Antibody variants against a DUF4326 domain-containing protein

The target was a DUF4326 domain-containing protein from Alphaproteobacteria: MCRILNKRTGTHDGAVYIGRGSKWGNPFVIGKDGTRAEVIEKYGRWLADQHLLLRSLDELHDRDLLCFCAPLACHGDLLKTLANANRRERVEWWRKVKAAA

The starting antibody Fv, numbered sequentially along each chain: VH: QVQLVQSGAEVKETGESLNISCKVSGNSFTDLFISWVRQMPGNGLEWMGRIYVFLSSTNYRPSFQGHVTISADKSTSTAYLQWRSLKASDTAMYYCARGGVRSRSGYGGGDGTLIWGQGTMVTVSS VL: EIVMTQSPLTLPVTPGAPASISCRSSQSLLNDEGISVLDWYLQKPGQSPQLLIYLASNRASGVPDRFSGSGSGTDFTLKISRVEAEDVGVYYCMQRYNNIDFGQGTRLEIK

The two are predicted to dock like this:
């Protein structure tokens, strides 16, 4: 049920849009800010500083997520993991990112 | 000005371990993605993998997964490419490369174009 | 992995003549802004590769205007309007849309 869906592949009633233009969008542009893998890593580091978004992760819990990336890797993979993680798992992820600083 | 200075040429025998280095001068080492690229004698360029220094997270081309280890040391601004057991087919020129310098946000990392080190020649005899 | 296919693999050129190198990718390199994430590098004899063209068509700093890049999506071309002796080397296309993959290289030779 908790899938990363591609907006170009049809109508996706009930999915939450996480792409560019939404508050969940990756602000890093492939080609300008790195490769696909690099902008995904930058997104994780950026998200750890986005305290309002982190407090809003439950909005995505048990939801299908919609972007233009599937089936290619994207920032939605991290959002799905965190949205369906418990509080301990979210804090552990956050501490790992912050300790790397 | 950003420079990548690699360790010197190596002559090794099959089965030996090896660690070659890539020291990055300039600021923001922690923010960098560092790639390693192989060029076998008379052949083209082959991306081996990369490390995001900030998280020490690595991605490998599948053919290199398990055969080499990419790592970095933040305290010395140095990236590494390591073999536990060299093969004769590891004879090649090895380049490190980083993303081009671009000031866009506090998250660094460049635009994904490559600035290259001078290369390290590794010769492995049987 | 994205397969990058260059042609020709060897390109002998008379000095002063134009040259053209083709690069095709096994999948589209277009990002969400419609930009093709494809670069061209030149490796001169005994040297590290150096950037010529980034994002399909932009010349890197210090690259002469006789070098130009074109194409989009999956088909790309590097052109040299007038080949000079200093242009000898191996030209690589490189995709950086998803990880990094290089073409096989095109060896430009003066004949």
């Amino acid at each position: 049920m908790c899938r990363i869906l591609n907006k170009r592949t049809g109508t996706h009633d009930g999915a939450v849009y996480i792409g560019r233009g939404s508050k969940w969008g990756n602000p890093f542009v492939i080609g300008k800010d790195g490769t696909r893998a690099e902008v995904i890593e930058k997104y994780g580091r950026w998200l750890a500083d986005q305290h309002l978004l982190l407090r809003s992760l439950d909005e995505l819990h048990d939801r299908d997520l919609l972007c233009f990336c599937a089936p290619l890797a994207c920032h939605g993979d991290l959002l799905k993991t965190l949205a369906n993680a418990n509080r301990r798992e979210r804090v552990e992820w956050w501490r790992k990112v912050k300790a790397a600083a | 000005q950003v420079q990548l200075v690699q360790s010197g040429a190596e002559v090794k025998e099959t089965g030996e371990s090896l660690n070659i280095s890539c020291k990055v001068s300039g600021n923001s080492f922690t923010d960098l993605f560092i790639s390693w690229v192989r060029q076998m004698p008379g052949n083209g360029l082959e991306w081996m993998g990369r490390i995001y220094v900030f998280l020490s997270s690595t991605n490998y081309r599948p053919s290199f997964q398990g055969h080499v280890t990419i790592s970095a040391d933040k305290s010395t601004s140095t990236a590494y490419l390591q073999w536990r057991s060299l093969k004769a087919s590891d004879t090649a020129m090895y380049y490190c490369a980083r993303g081009g310098v671009r000031s866009r946000s506090g998250y660094g990392g460049g635009d994904g174009t490559l600035i290259w080190g001078q290369g390290t020649m590794v010769t492995v005899s049987s | 992995e994205i397969v990058m296919t260059q042609s020709p693999l060897t390109l002998p050129v008379t000095p002063g003549a134009p040259a053209s190198i083709s690069c095709r990718s096994s999948q589209s390199l277009l990002n969400d802004e419609g930009i093709s994430v494809l670069d061209w590098y030149l490796q001169k004899p005994g040297q590290s590769p150096q950037l010529l063209i980034y994002l399909a068509s932009n010349r890197a700093s210090g690259v002469p205007d006789r070098f130009s890049g074109s194409g989009s999506g999956t088909d790309f071309t590097l052109k040299i309007s007038r080949v000079e002796a200093e242009d000898v080397g191996v030209y690589y296309c490189m995709q950086r849309y998803n990880n990094i993959d290089f073409g096989q290289g095109t060896r430009l030779e003066i004949k």

All structures and binding effects described here were predicted by computer, and none was measured.

1. The starting design was the first template, the design against which variants were judged. Three replacements were made: heavy-chain phenylalanine 33 to tryptophan, heavy-chain arginine 104 to leucine and light-chain arginine 96 to tyrosine. Compared with the template, this binder showed a large loss of predicted affinity. In the template, Phe33 in CDR-H1 lay against target Glu38, Glu41 and Lys42, Arg104 in CDR-H3 formed a salt bridge with target Asp33, and Arg96 in CDR-L3 hydrogen-bonded to the backbone of target Gly31. The variant could not be placed reliably, so no single replacement could be blamed.

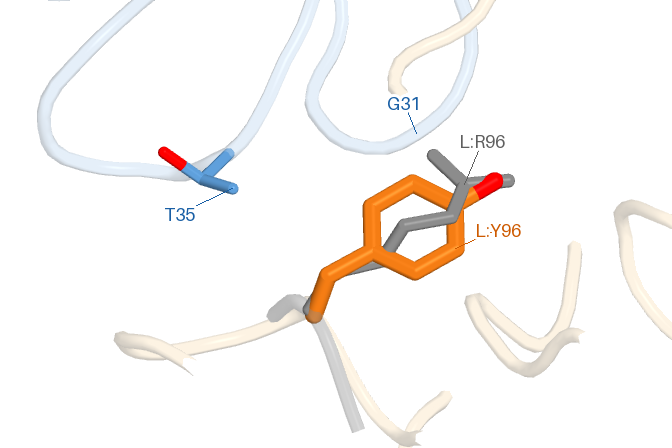
Light-chain arginine 96 to tyrosine near target Gly31 and Thr35, with the old side chain gray, the new one orange and the target's residues blue. In every panel, a dashed line is a polar contact in that particular model; the text goes by what most predictions agree on, which may be fewer bonds.

2. This variant took heavy-chain phenylalanine 33 to tyrosine, arginine 50 to lysine and arginine 102 to serine. Against the template, it lost heavily on predicted affinity. Arg50 in CDR-H2 had paired with target Glu41, while Arg102 in CDR-H3 only grazed target Lys32. No dependable complex emerged, although two of the changes were conservative. An added hydroxyl at 33 or a shorter cation at 50 may have fitted poorly around Glu41.

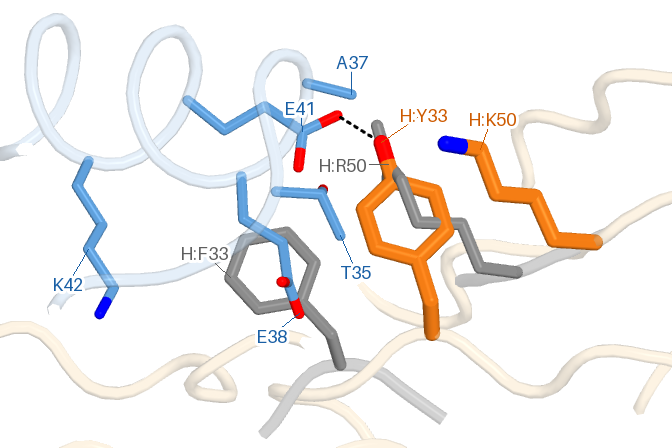
Heavy-chain phenylalanine 33 to tyrosine and arginine 50 to lysine, with target Glu38, Glu41 and Lys42.

3. Introduced together, heavy-chain tyrosine 52 to phenylalanine, light-chain leucine 55 to methionine and light-chain arginine 96 to proline produced a large loss in predicted binding. Tyr52 in CDR-H2 had rested on target Glu41 and hydrogen-bonded to target Arg45, and Leu55 in CDR-L2 had touched target Gly31. The new arrangement was uncertain. Phenylalanine lacks the hydroxyl, and proline cannot donate a hydrogen bond as Arg96 did, but their effects were not separated.

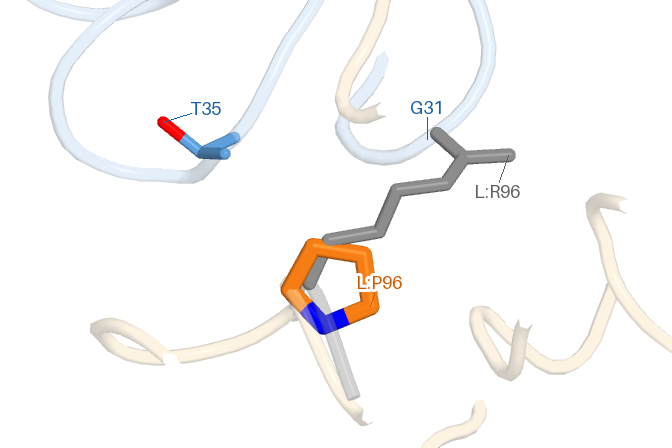
Light-chain arginine 96 to proline, with target Gly31 and Thr35.

4. For heavy-chain aspartate 31 to asparagine with glycine 109 to isoleucine, the predicted outcome for target engagement was a large loss. Asp31 in CDR-H1 had formed a salt bridge with target Arg45, which a neutral amide cannot make. Gly109 in CDR-H3 had only brushed target Lys42, but a branched side chain could have strained this glycine-rich loop. With no trustworthy model of the complex, both explanations remained possible.

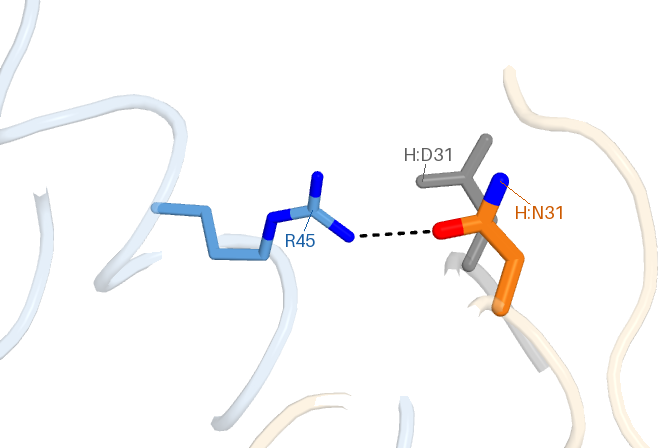
Heavy-chain aspartate 31 to asparagine, with target Arg45.

5. Following heavy-chain tyrosine 52 to tryptophan and light-chain asparagine 99 to aspartate, the target was predicted to be bound better than by the template. Trp52 still lay against target Glu41 and exchanged the hydrogen bond to target Arg45 for packing, a plausible role for a broad ring beside arginine. Position 99 in CDR-L3 made only glancing contact with target Thr35 and Ala37, before and after. Neither replacement could be credited alone, and the pair became the new template.

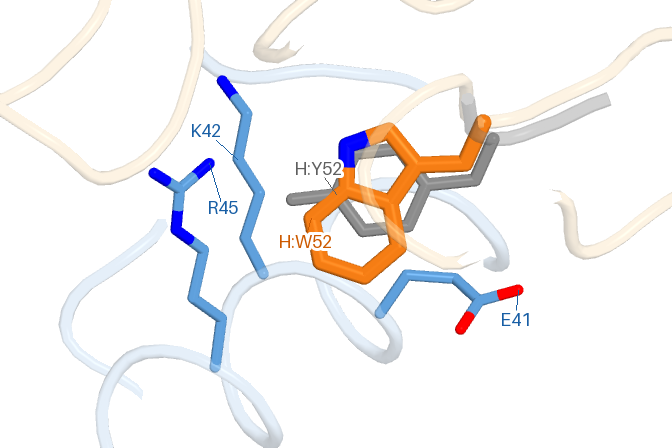
Heavy-chain tyrosine 52 to tryptophan, with target Glu41, Lys42 and Arg45.

6. The next variant combined heavy-chain aspartate 31 to serine, light-chain isoleucine 35 to proline and light-chain asparagine 98 to tyrosine. Frankly, in the predictions it looked like a long step backward. Its binding mode was unresolved. Ile35 in CDR-L1 and Asn98 in CDR-L3 had scarcely reached target Lys32 and Arg36, respectively. Removing the charge that faced target Arg45 was again a candidate cause, though proline might also have distorted CDR-L1.

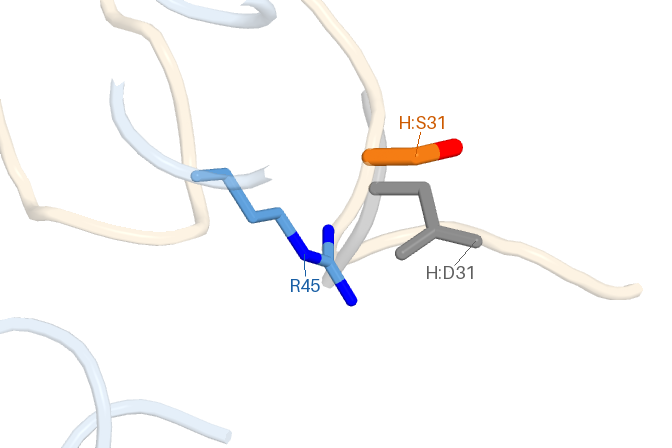
Heavy-chain aspartate 31 to serine, laid onto the template's pose, with target Arg45.

7. Relative to the template, the binder carrying heavy-chain serine 103 to alanine and light-chain tyrosine 97 to serine showed a steep drop in predicted affinity. Position 103 in CDR-H3 had no stable target contact in either form. Tyr97 in CDR-L3 had packed against target Ile30 and Arg36 and made both a backbone and a further hydrogen bond to Arg36. Serine kept only the backbone bond. Heavy-chain Tyr107 also lost packing, and a new salt bridge from heavy-chain Arg50 to target Glu38 did not compensate. The missing ring at 97 was the likelier cause, though it was not tested alone.

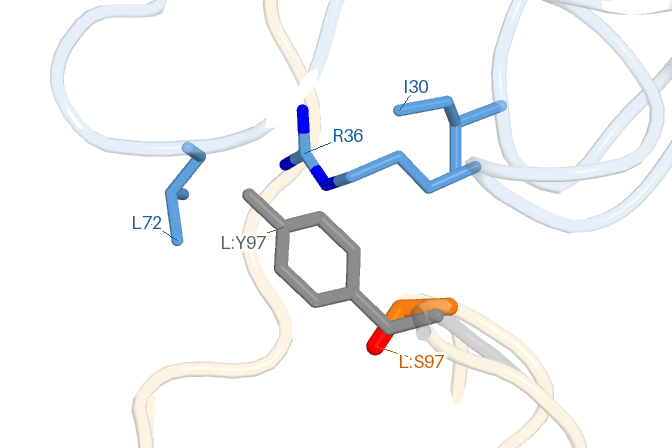
Light-chain tyrosine 97 to serine, with target Ile30, Arg36 and Leu72.

8. The variant with heavy-chain phenylalanine 33 to lysine, phenylalanine 54 to aspartate and arginine 104 to valine lost to the template by a wide margin on predicted affinity. Phe54 in CDR-H2 had covered target Arg45, Val97, Ala100 and Ala101, and Arg104 in this template lay against target Phe28. No convincing pose was found. Exchanging two packed rings for charged groups probably carried a cost, since charges must shed water to be buried.

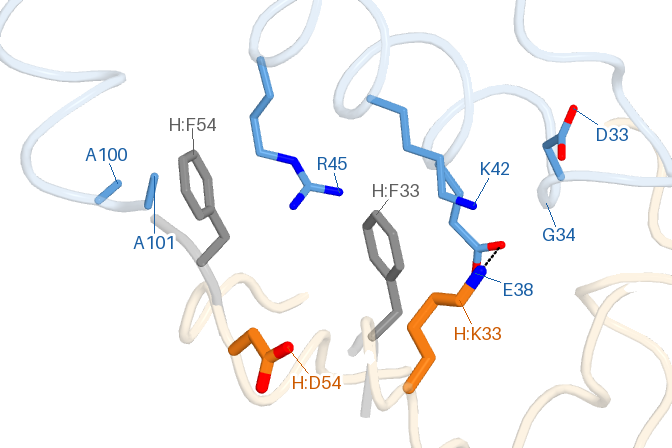
Heavy-chain phenylalanine 33 to lysine and phenylalanine 54 to aspartate, with target Glu38, Lys42, Arg45, Ala100 and Ala101.

9. Introduced on its own, heavy-chain phenylalanine 54 to valine produced a loss in predicted binding. Valine still touched target Arg45 but no longer reached Val97, Ala100 or Ala101 at the target's C-terminal end. Elsewhere in the heavy chain, Tyr107 lost packing while Arg102 gained a salt bridge with target Asp33. Because valine is also nonpolar, the result suggested that this position needed reach as well as hydrophobicity.

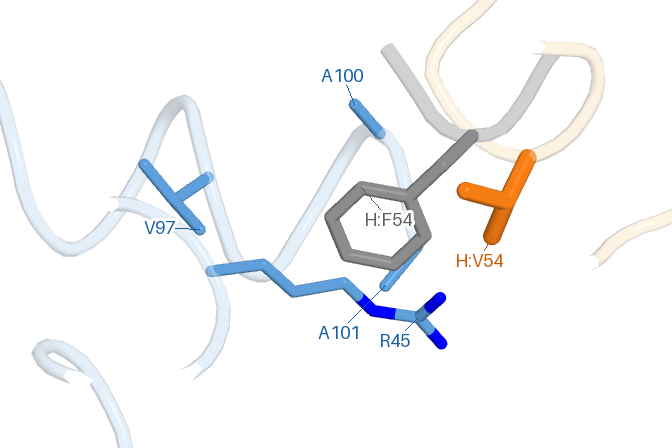
Heavy-chain phenylalanine 54 to valine, with target Arg45, Val97, Ala100 and Ala101.

10. The predicted outcome of heavy-chain phenylalanine 33 to glycine with light-chain isoleucine 100 to glutamine was a severe loss of engagement. Ile100 in CDR-L3 had been only marginally in contact with target Thr35, whereas Phe33 had spanned three residues of a target helix. The variant had no well-defined position on the target. Glycine would leave a gap where the ring had been, which made it the stronger suspect.

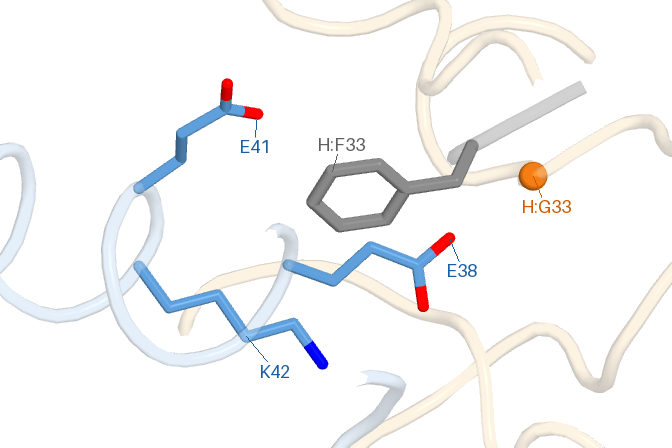
Heavy-chain phenylalanine 33 to glycine, with target Glu38, Glu41 and Lys42.

11. After heavy-chain tyrosine 107 to glutamate, the target was expected to be bound better than by the template. Tyr107 in CDR-H3 had packed against target Phe28, Arg45, Trp46 and Asp49 and hydrogen-bonded to Asp49, yet glutamate made no lasting contact. Instead, heavy-chain Arg102 gained packing and a salt bridge with target Asp33, and heavy-chain Gly112 formed a backbone hydrogen bond with target Lys32. Light-chain Leu55 left target Gly31. The benefit therefore seemed indirect, perhaps from CDR-H3 settling differently against the target loop. This variant became the template.

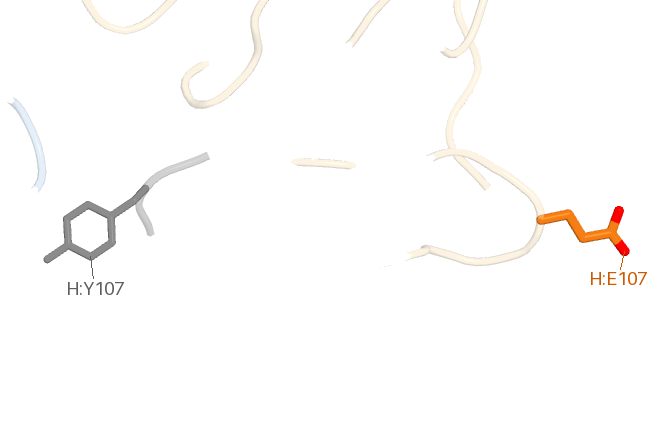
Heavy-chain tyrosine 107 to glutamate, with the old binder laid onto the new pose and no target residue close enough to be drawn.

12. Light-chain arginine 96 to proline, now made alone, looked like a major setback in the predictions. Arg96 had hydrogen-bonded to the backbone of target Gly31, and the proline variant yielded no credible complex. Proline both removes the donor and restricts the backbone, here directly beside light-chain Tyr97. This replacement might by itself have accounted for the result of variant 3.

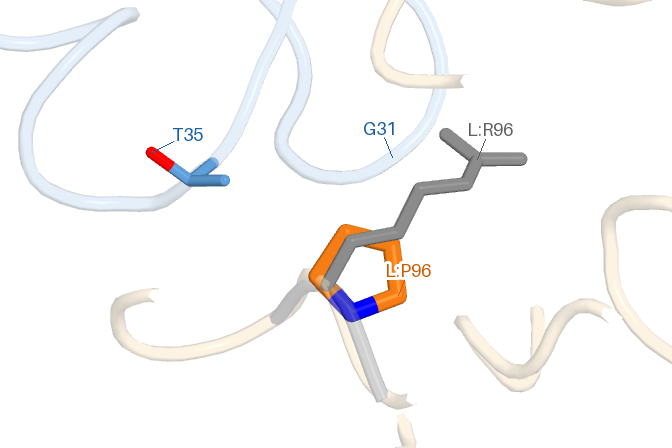
Light-chain arginine 96 to proline, with target Gly31 and Thr35.

13. In comparison with the template, the binder carrying heavy-chain aspartate 111 to alanine and light-chain aspartate 99 to asparagine showed much lower predicted affinity. Asp111 in CDR-H3 had only skimmed target Gly31 and Lys32, and Asp99 was similarly peripheral to target Thr35 and Ala37. The variant could not be modelled reliably on the target. Such faint contacts did not explain the result, although losing two negative charges might have mattered.

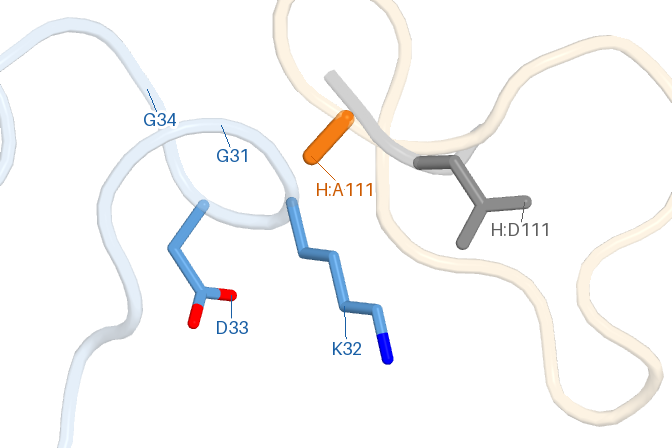
Heavy-chain aspartate 111 to alanine, laid onto the template's pose, with target Gly31, Lys32, Asp33 and Gly34.

14. Against the template, the heavy-chain arginine 102 to glycine variant lost on predicted affinity. Arg102 had packed along target Lys32 and Asp33 and formed a salt bridge with Asp33. Glycine retained only fleeting contact with these residues and target Lys42. The arginine's packing and ion pair apparently outweighed any repulsion from the nearby positive charge of Lys32.

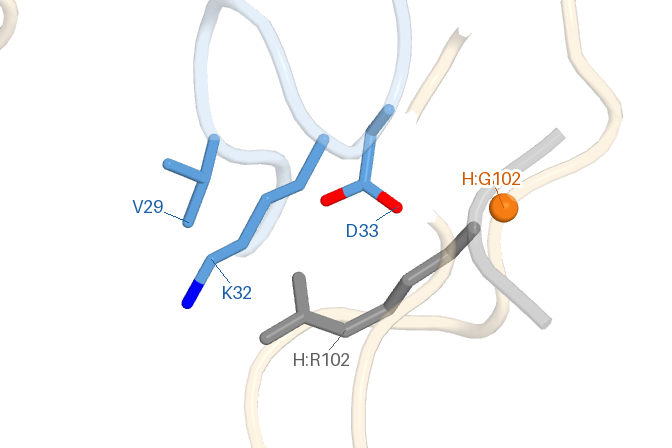
Heavy-chain arginine 102 to glycine, with target Val29, Lys32 and Asp33.

15. Introduced together into CDR-H2, heavy-chain tryptophan 52 to tyrosine, phenylalanine 54 to methionine and serine 57 to arginine produced a gain in predicted binding. The restored Tyr52 packed on target Glu41 but not Arg45. Met54 lost target Val97 yet still reached Arg45, Ala100 and Ala101, as suits a long, flexible, nonpolar side chain. Ser57 had hydrogen-bonded to Glu41, and Arg57 packed against it and formed a salt bridge, despite approaching target Lys96. Heavy-chain Arg50 gave up its own bridge to Glu41 and lay against target Glu38, while heavy-chain Asp31 added packing on target Lys42 and Arg45. The individual contributions were unknown, and all three replacements passed into the template.

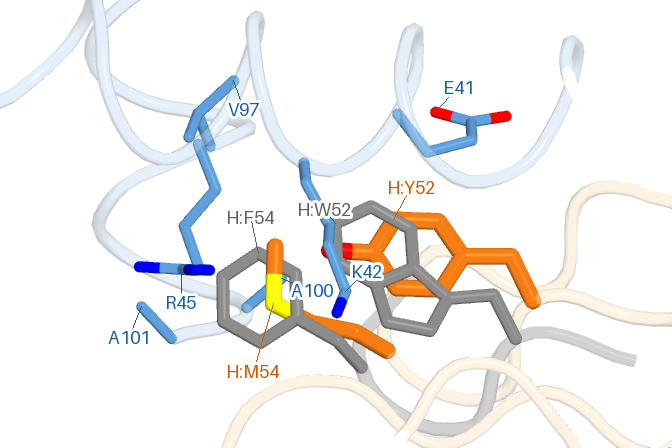
Heavy-chain phenylalanine 54 to methionine and tryptophan 52 to tyrosine, with target Glu41, Arg45, Val97, Ala100 and Ala101.

16. The outcome of light-chain arginine 96 to glutamine for target engagement was a predicted loss. The hydrogen bond to the backbone of target Gly31 disappeared, and Gln96 instead packed on target Thr35 and made a backbone hydrogen bond with it. Light-chain Asn31 lost its packing on target Ile30, while light-chain Leu55 returned to Gly31. The complex stayed well defined, unlike with proline, but the shorter, neutral side chain seemed unable to hold the target loop as arginine had.

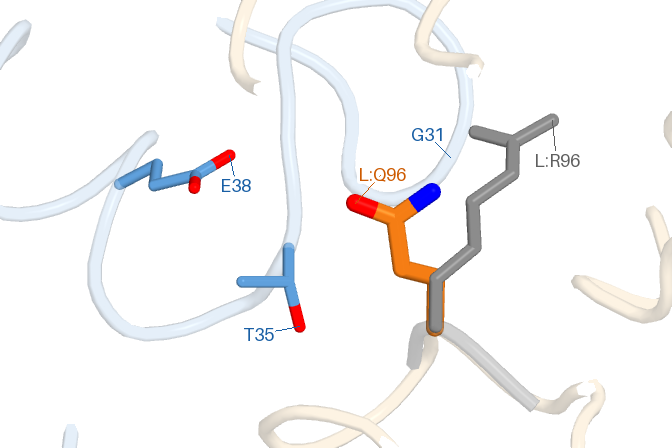
Light-chain arginine 96 to glutamine, with target Gly31, Thr35 and Glu38.

17. Following heavy-chain aspartate 111 to tryptophan, heavy-chain glycine 112 to glutamine and light-chain tyrosine 97 to tryptophan, the target was predicted to be bound worse than by the template. Trp111 packed on target Val29, Gly31 and Lys32. Gln112 kept the backbone bond to Lys32, added one to Gly31 and touched target Gly34. Trp97 extended its packing to target Leu72 but kept only the backbone hydrogen bond to target Arg36. Meanwhile, light-chain Glu33 lost its salt bridge with Lys32, heavy-chain Arg102 its packing on target Asp33, and light-chain Asn31 its packing on target Ile30. The added bulk may have displaced contacts worth more than those it made.

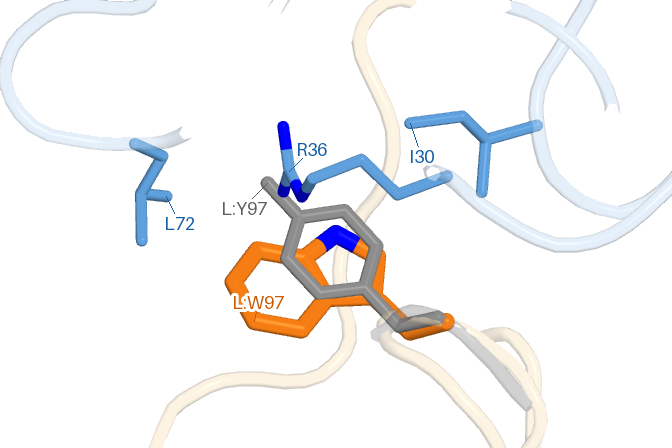
Light-chain tyrosine 97 to tryptophan, with target Ile30, Arg36 and Leu72.

18. Heavy-chain phenylalanine 33 to asparagine looked, in the predictions, like a large step backward. Without the ring against target Glu38, Glu41 and Lys42, no reliable complex was obtained. This was the only variant to isolate position 33, and it suggested that these charged residues offered a packing surface through their hydrocarbon stems. Variants containing tyrosine or tryptophan here had also fared badly, so the fit may have been specific to phenylalanine, though those carried other replacements.

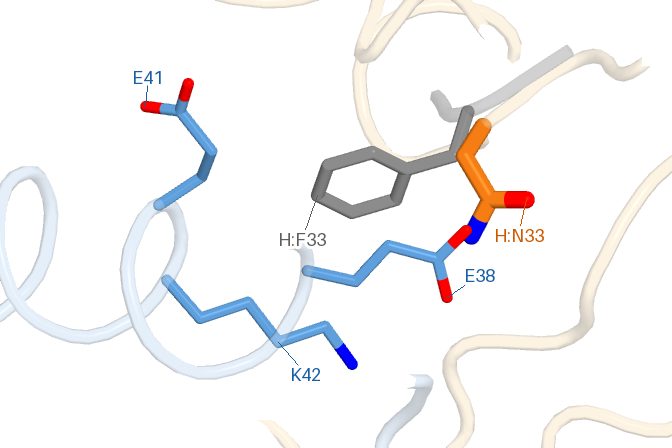
Heavy-chain phenylalanine 33 to asparagine, laid onto the template's pose, with target Glu38, Glu41 and Lys42.

The best design overall was variant 15, with a confidently modelled interface and far better predicted binding than the start. It carried heavy-chain Met54, Arg57 and Glu107 and light-chain Asp99, with heavy-chain position 52 back at tyrosine.

Its sequence was: VH: QVQLVQSGAEVKETGESLNISCKVSGNSFTDLFISWVRQMPGNGLEWMGRIYVMLSRTNYRPSFQGHVTISADKSTSTAYLQWRSLKASDTAMYYCARGGVRSRSGEGGGDGTLIWGQGTMVTVSS VL: EIVMTQSPLTLPVTPGAPASISCRSSQSLLNDEGISVLDWYLQKPGQSPQLLIYLASNRASGVPDRFSGSGSGTDFTLKISRVEAEDVGVYYCMQRYNDIDFGQGTRLEIK

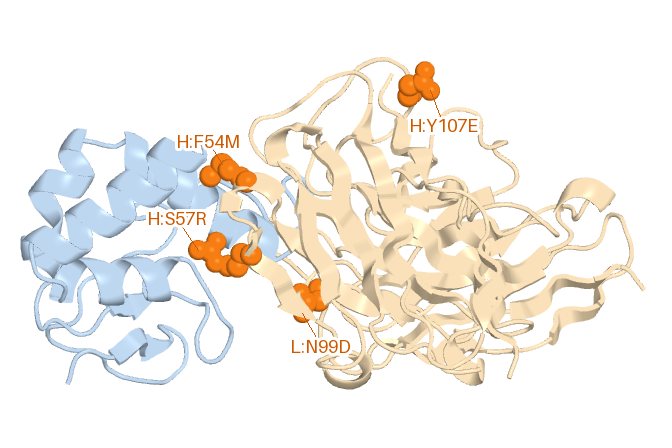
The whole final complex, with the target pale blue, the binder pale orange and the side chains that differ from the start as orange spheres.

On the target helix bearing Glu38, Glu41, Lys42 and Arg45, the predictions favored phenylalanine at heavy-chain 33 and a nonpolar side chain at heavy-chain 54 long enough to reach target Ala100 and Ala101. With less certainty, because these positions changed only in combinations, they favored heavy-chain aspartate 31 facing Arg45, and tyrosine or tryptophan 52 and arginine 57 facing Glu41.

Along the target stretch from Val29 to Arg36, they favored light-chain Arg96 as a donor to the Gly31 backbone, light-chain Tyr97 against Ile30 and Arg36, and heavy-chain Arg102 paired with Asp33. Light-chain Glu33 supplied a salt bridge to target Lys32 but was never varied. Glutamate was preferred to tyrosine at heavy-chain 107, even without a steady contact.

The predictions argued against replacing heavy-chain Phe33, putting valine at heavy-chain 54, stripping the side chain from heavy-chain 102, and placing proline or glutamine at light-chain 96. More tentatively, they disfavored removing the binder's interface aspartates or crowding the target loop with larger side chains.